Designing a nanobody against a MafI family immunity protein

Our target is a MafI family immunity protein from Pseudomonas: MSRDDVFVEKSLTALLEELESQPEMAIFFASDILGYEDTLSNIREWLEDDGEYGLAYEVMVSLLERFDFKISGKSAVRLLEVGLYFGYKTDLESDRDLDWRT

The starting nanobody, numbered straight along its chain, is: EVQLVESGGGLVQPGGSLRLSCAASGFQFVLFDMSWVRQAPGKGLEWVATIKWDGSSKDYVDSVKGRFTISRDNAKKSLYLQMNSLRAEDTAVYYCAKQSPLRGRFDYRGQGTLVTVSS

A model of the two together, with the target as the first chain:
């Protein structure tokens, strides 16, 4: 695990802990198609077991865009830093059209 | 592991119809806007249609408006493209794509399904 991977994992884990501390948000999830606890558990598995940091990041950003979780300013900065890290790895001239990873 | 598997392509005559399917796994499908993109032989990728994560809005490239319908079933983690009034210029490999929440980029796509519209 690289130094960058350690930074990303720690940053996203800290944010995940903030989301886990807000179980009252579960009522806003459409539980028949999206479960609060299941989603956060999947994110933790991606971070701790699978090394799927990109997927974890994308799901967390999507949650923050769709639900009114409260996050600290520190976590907001960490999220920005992680986003810049991923943008640096995928910085290609053609990325304005489509960006394919398979 | 994120997987997108397209199916439903085939050979069809002009004016015909096909319905493409995409089965998604390995991520929270319901949280993502999804797109169909296509690649005609010897051409670049062309965006075809996008559907919002909750199905609330759909958008299409002008050349397919009124002929193609994008839809999704979040319970089945599936994306669909109903293609009617097919034309030769619709011939392409069609890909299901997970849309990144960053800058509208697509991070993942399947292997595609070939649609050939020919007499």
């Amino acid at each position: 695990m690289s130094r960058d991977d350690v930074f990303v994992e720690k940053s996203l884990t800290a944010l995940l802990e903030e989301l886990e501390s807000q179980p009252e948000m579960a009522i806003f999830f459409a539980s028949d198609i999206l479960g609060y606890e299941d989603t956060l558990s999947n994110i933790r598995e991606w971070l701790e077991d699978d090394g799927e940091y990109g997927l974890a990041y994308e799901v967390m950003v999507s949650l923050l865009e769709r639900f009114d979780f409260k996050i600290s300013g520190k976590s907001a900065v960490r999220l920005l830093e992680v986003g810049l890290y991923f943008g640096y790895k995928t910085d290609l001239e053609s990325d304005r059209d489509l960006d394919w990873r398979t | 592991e994120v997987q997108l598997v397209e199916s439903g392509g085939g050979l069809v005559q002009p004016g015909g119809s096909l319905r493409l399917s995409c089965a998604a796994s390995g991520f929270q499908f319901v949280l993502f806007d999804m797109s169909w993109v296509r690649q005609a032989p010897g051409k670049g990728l062309e965006w075809v249609a996008t559907i919002k994560w909750d199905g609330s809005s759909k958008d299409y490239v002008d050349s397919v408006k009124g002929r193609f319908t994008i839809s999704r079933d979040n319970a089945k983690k599936s994306l669909y493209l109903q293609m009617n009034s097919l034309r030769a210029e619709d011939t392409a490999v069609y890909y299901c794509a997970k849309q990144s929440p960053l800058r509208g980029r697509f991070d993942y796509r399947g292997q595609g399904t070939l649609v050939t519209v020919s007499s």

Every structure here, and every gain, loss or tie, is a computational estimate rather than a measurement.

We begin with Q28L+W53Q+K98W in the nanobody, and predicted affinity falls. In the starting design, Q28 rests against the target's T39, W53 lies against its R66, and K98 forms a salt bridge with its E58. The mutant cannot be placed reliably on the target. Losing the charge pair is a plausible cause, but the three mutations come together, so we cannot single one out. The starting design remains the current lead.

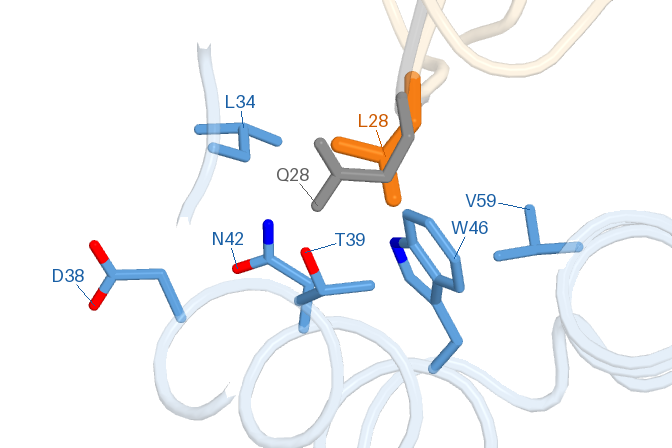
Q28L is shown near the target's L34, T39 and V59, with the old side chain gray, the new one orange and target residues blue. Dashes in these pictures mark polar contacts in a single prediction; the discussion ignores those that don't recur across predictions.

With P101I, in CDR3, the modelled interface improves. Proline sits against E58 and V61 on a target helix, and isoleucine touches the same residues, so the contacts alone do not explain the gain. Its branched side chain may cover that surface better, or the loop may settle more easily without proline's rigid ring. We carry P101I forward.

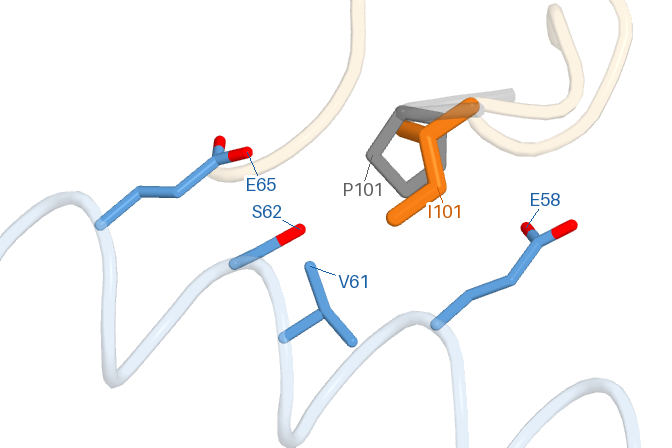
P101I is shown beside the target's E58, V61, S62 and E65.

Next comes K98R+Q99H+R103I, which scores far below the current lead. Before the change, the nanobody's K98 pairs with the target's E58, Q99 just grazes that glutamate, and R103 leans on the target's T90. Afterwards there is no dependable model of the complex. Arginine preserves the positive charge at 98, so keeping that charge is evidently not enough in this combination.

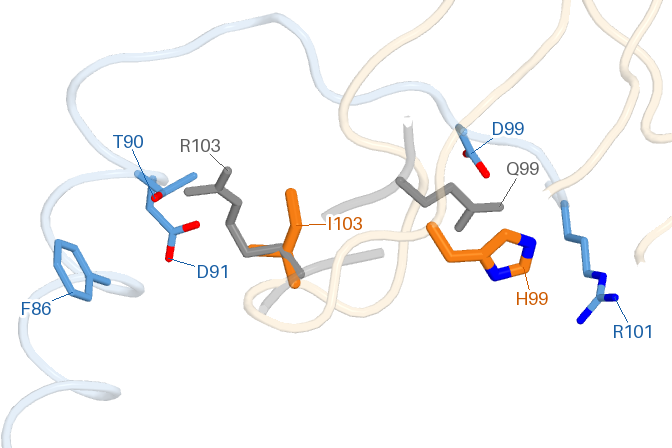
R103I and Q99H appear with the target's F86, T90 and D91.

L102F leaves predicted affinity about where it was. Leucine at this CDR3 position touches the target's Y57, E58 and F86. Phenylalanine keeps the aromatic neighbours and loses E58, while framework residue V37 picks up the target's W100. The aromatic patch seems to accept either hydrophobic side chain, and the current lead keeps its leucine.

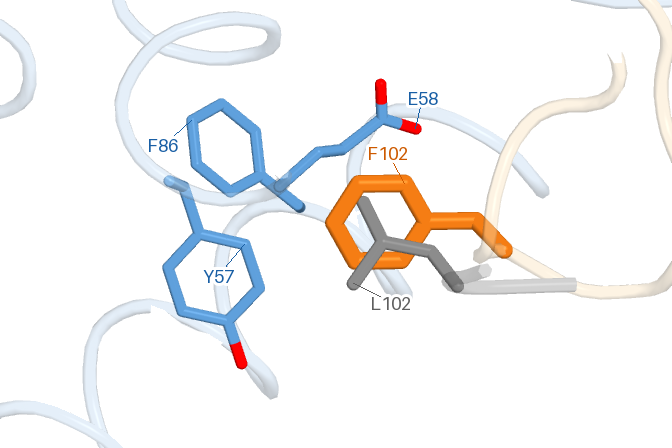
L102F is shown with the target's Y57, E58 and F86.

Now we make the same substitution in CDR1, L31F, and the modelled interaction gets much weaker. Leucine nestles among the target's L34, S62 and R66, whereas the phenylalanine variant has no trustworthy placement. Perhaps the larger ring is hard to accommodate with the rest of the nanobody as it stands, but we have no new contacts to check that against.

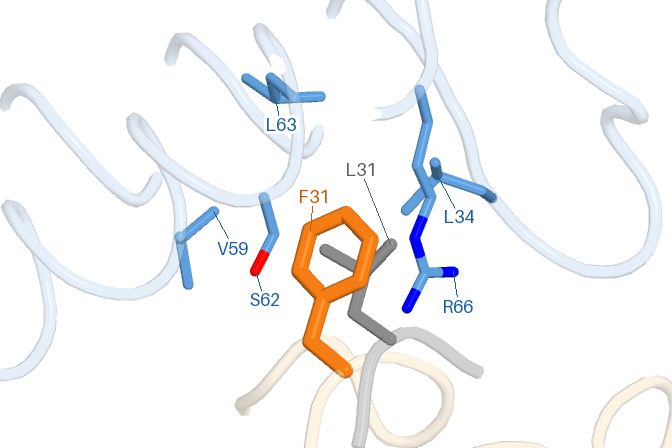
L31F appears among the target's L34, V59, S62, L63 and R66.

Q28Y+I101D+D107Y is strongly disfavored by the calculation. In the current lead, Q28 touches the target's L34 and T39, I101 covers its E58 and V61, and D107 sits close to the like charge of E58. The mutant's position is uncertain, so we can only reason from chemistry. It removes one acid near E58 but puts another where a hydrophobic side chain lay against that glutamate, which could outweigh any relief.

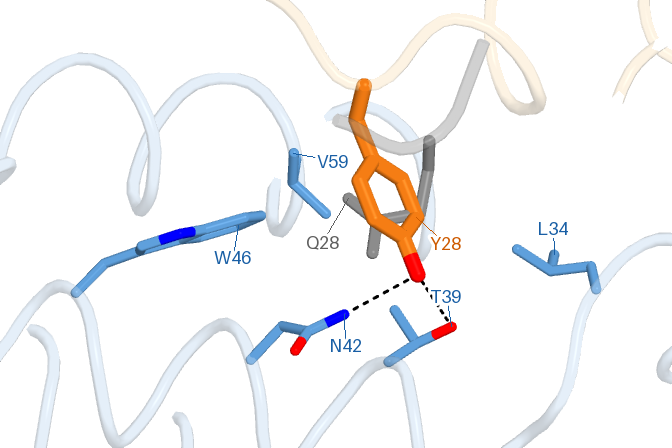
Q28Y is shown near the target's L34, T39, N42 and W46.

With W53D+L102N+D107Y, predicted affinity falls steeply. The mutations remove the tryptophan against the target's R66, the leucine against its Y57, E58 and F86, and the acid near E58, and no convincing complex emerges. A small polar asparagine looks like a poor partner for the aromatic patch, although this design cannot separate its effect from the others.

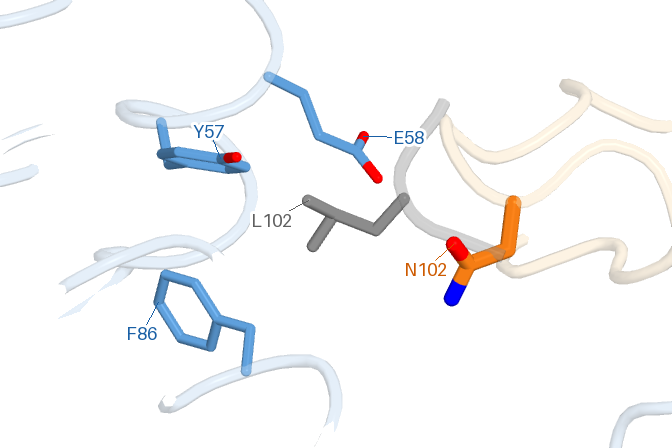
L102N is shown beside the target's Y57, E58 and F86.

For L31I+K98N+D107Y, the modelled interface deteriorates sharply. Isoleucine changes the shape of the side chain that met the target's L34, S62 and R66, and neutral asparagine cannot replace lysine's salt bridge to E58. Either could matter, and the model is too uncertain to tell us. Once again, removing the nanobody's acid at 107 does not rescue the combination.

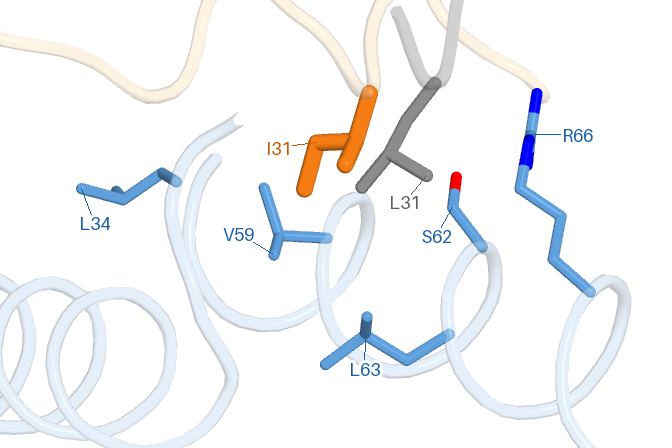
L31I appears with the target's L34, S62, L63 and R66.

R103H scores about level with the current lead. Arginine in this part of CDR3 rests on the target's T90, and histidine does the same. That suggests the contact needs neither arginine's length nor its full positive charge. We do not carry the mutation forward.

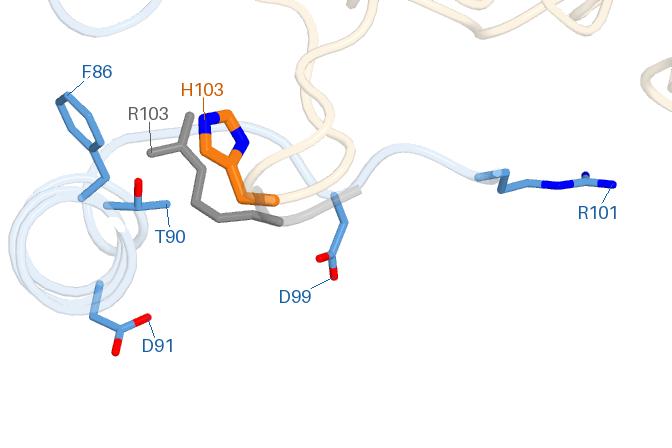
R103H is shown near the target's F86, T90 and D91.

Now consider L31F+W53D+R105G, for which predicted affinity is essentially unchanged. F31 keeps leucine's contacts with the target's L34, S62 and R66 and also reaches V59 and L63. In CDR2, D53 forms a salt bridge with R66, where tryptophan simply lay against it. The nanobody's Q28 and V37 also gain the target's V59 and W100, respectively. Against that, glycine at 105 gives up arginine's contact with the target's D95, and I101 loses touch with its V61. The gains and losses may cancel, and the current lead stays as it is.

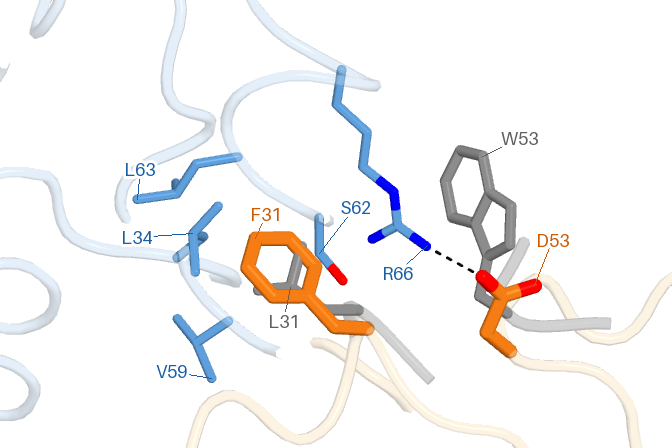
L31F and W53D are shown with the target's L34, V59, L63 and R66.

F106R+D107I makes the modelled interaction weaker. The nanobody's F106 lies against the target's L98 and W100, while D107 is near its E58. With both replaced, the calculation finds no arrangement we can trust. A charged arginine may suit that hydrophobic surface poorly, though the mutation at 107 could also contribute.

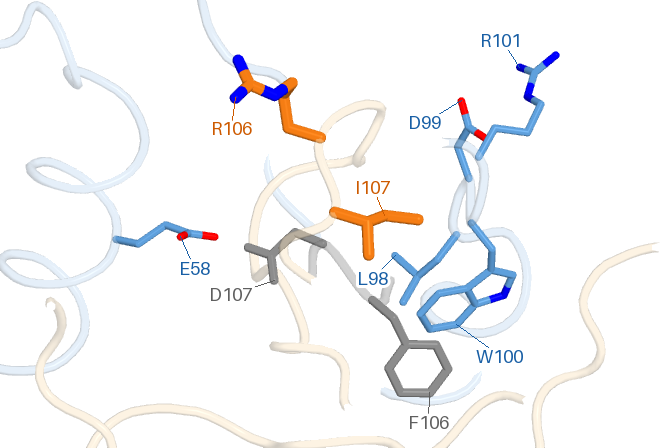
D107I and F106R appear near the target's E58, L98, W100 and R101.

V30W+K98T scores far below the current lead. V30 fits against I33 and L34 in a target loop, and its backbone makes a hydrogen bond to the target's R66. Tryptophan may be too bulky there, and threonine cannot keep the salt bridge from 98 to the target's E58. Both explanations are inferences, since the mutant has no well-defined placement.

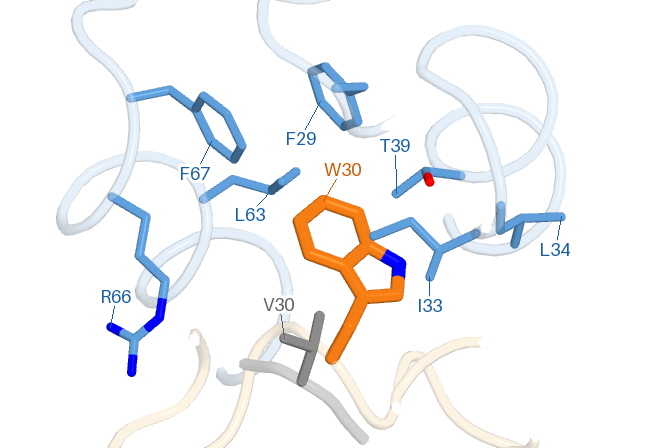
V30W is shown among the target's F29, I33, L34 and R66.

With L31W+I101K, predicted affinity falls a long way. A very large ring replaces the leucine beside the target's L34, S62 and R66, and a charge replaces the isoleucine over its E58 and V61. You might expect lysine to pair with that glutamate, but we get no reliable structure to support the idea. Crowding at 31 and lost hydrophobic contact at 101 are both possible.

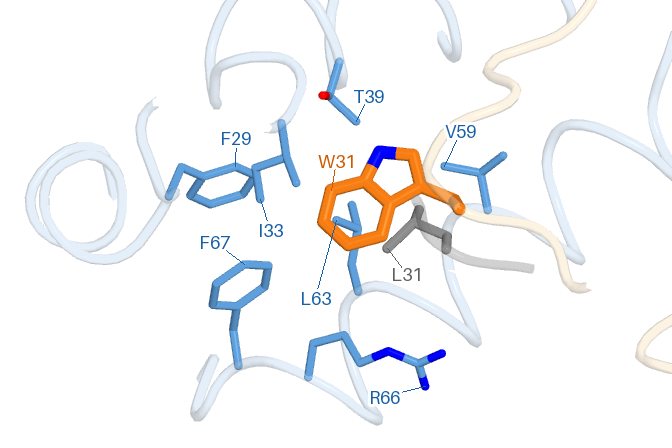
L31W appears with the target's I33, V59, L63 and R66.

Next is L31F+W53D, and the modelled interaction gets stronger. Where leucine touched the target's L34, S62 and R66, phenylalanine adds V59 and L63, and D53 turns tryptophan's contact with R66 into a salt bridge. The nanobody's Q28 gains the target's V59, and its V37 gains W100. This becomes the current lead.

Recall that L31F alone is strongly disfavored, so W53D makes the difference when phenylalanine is present. Both positions touch the target's R66, and a small acid may leave room for the ring while holding the arginine in place. We have no design with W53D alone. The earlier tie differs from this design only by R105G, which suggests that arginine at 105 is worth keeping.

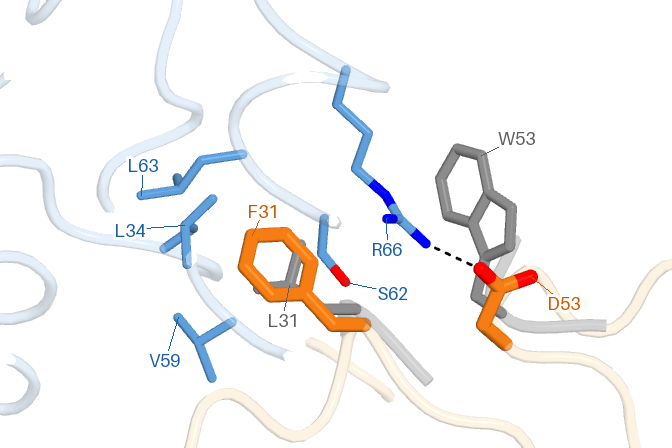
L31F and W53D appear beside the target's V59, S62, L63 and R66.

On that background, L102F+R103G+F106I is favored by the calculation. F102 retains leucine's contacts with the target's Y57, E58 and F86 and extends to T90. Glycine at 103 gives up arginine's contact with T90 and its salt bridge to the target's D91. I106 stays against the target's W100, as phenylalanine did, and R105 gains its S94. Since L102F was neutral in an earlier background, a more flexible loop may be helping the ring settle, but the credit belongs to the combination. All three mutations enter the current lead.

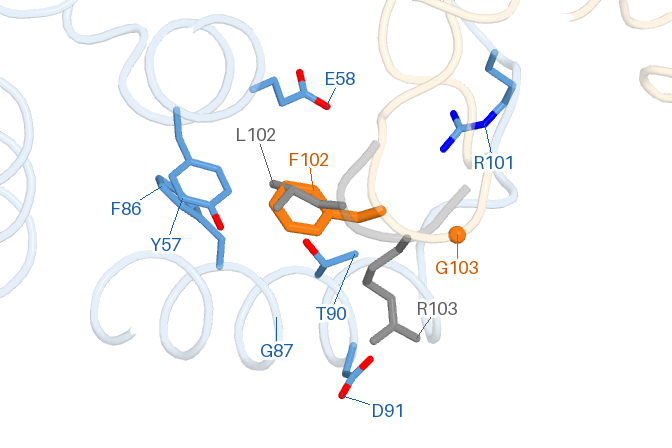
L102F and R103G are shown with the target's Y57, F86, T90 and D91.

With Q28Y+F32H+K98H, the modelled interface deteriorates badly. In the current lead, Q28 touches the target's L34, T39 and V59, F32 covers its E58 and V59, and K98 pairs with E58. The mutant cannot be positioned with any certainty. Histidine is more polar than phenylalanine, and shorter and less readily charged than lysine, so the fit around E58 may suffer from both sides.

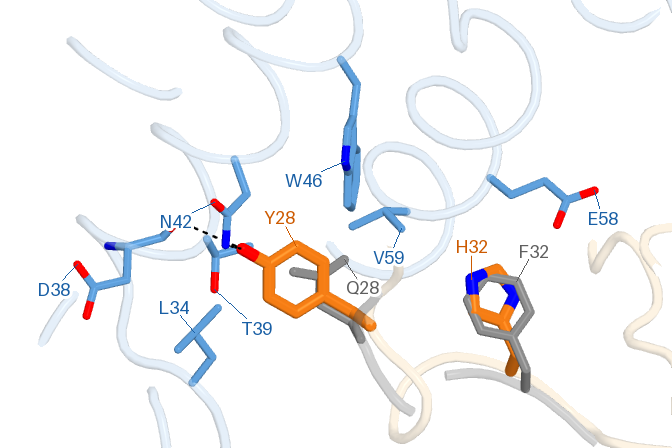
Q28Y and F32H appear near the target's L34, T39, E58 and V59.

F31S makes predicted affinity fall sharply. Phenylalanine spans the target's L34, V59, S62, L63 and R66, whereas serine holds no lasting contact, and the nanobody sits differently on the target. Because this is a single mutation, we can assign the loss to position 31. A small polar side chain probably leaves this largely hydrophobic patch unfilled.

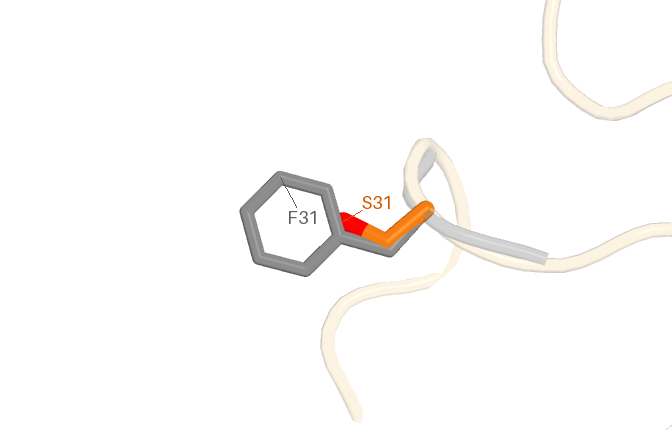
F31S is shown with the old nanobody laid onto the new pose, and no target residue is close enough to be drawn.

The best design of the series therefore carries L31F+W53D+P101I+L102F+R103G+F106I. It scores far above the start, with moderate confidence in its predicted interface, and its sequence is: EVQLVESGGGLVQPGGSLRLSCAASGFQFVFFDMSWVRQAPGKGLEWVATIKDDGSSKDYVDSVKGRFTISRDNAKKSLYLQMNSLRAEDTAVYYCAKQSIFGGRIDYRGQGTLVTVSS

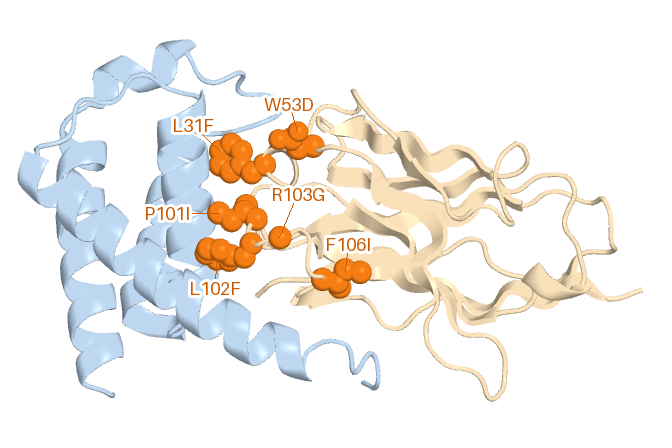
The whole final complex is shown with the target pale blue, the nanobody pale orange and the side chains that differ from the start as orange spheres.

So what does this target want from a binder? The predictions favor hydrophobic cover along the helix bearing its E58 and R66, with an opposite charge for each of those residues. On the nanobody, that means phenylalanine at 31 together with aspartate at 53, lysine at 98, and isoleucine at 101. Q28, V30 and F32 complete the CDR1 surface. In CDR3, the models favor a hydrophobic residue at 102 against the target's Y57 and F86, another at 106 against its W100, and arginine at 105, which hydrogen bonds to its S94 and the backbone of T90. Position 103 appears more tolerant.

The predictions disfavor serine at 31, and phenylalanine there while tryptophan remains at 53. They also go against designs that replace K98, put a charge at 101 or 106, make 102 polar, or add bulk at 28 or 30, though those warnings all come from combined mutations. And although the nanobody's D107 sits near the target's E58, every design that replaces it, always alongside other mutations, scores lower, so the predictions give no support for removing it on charge alone.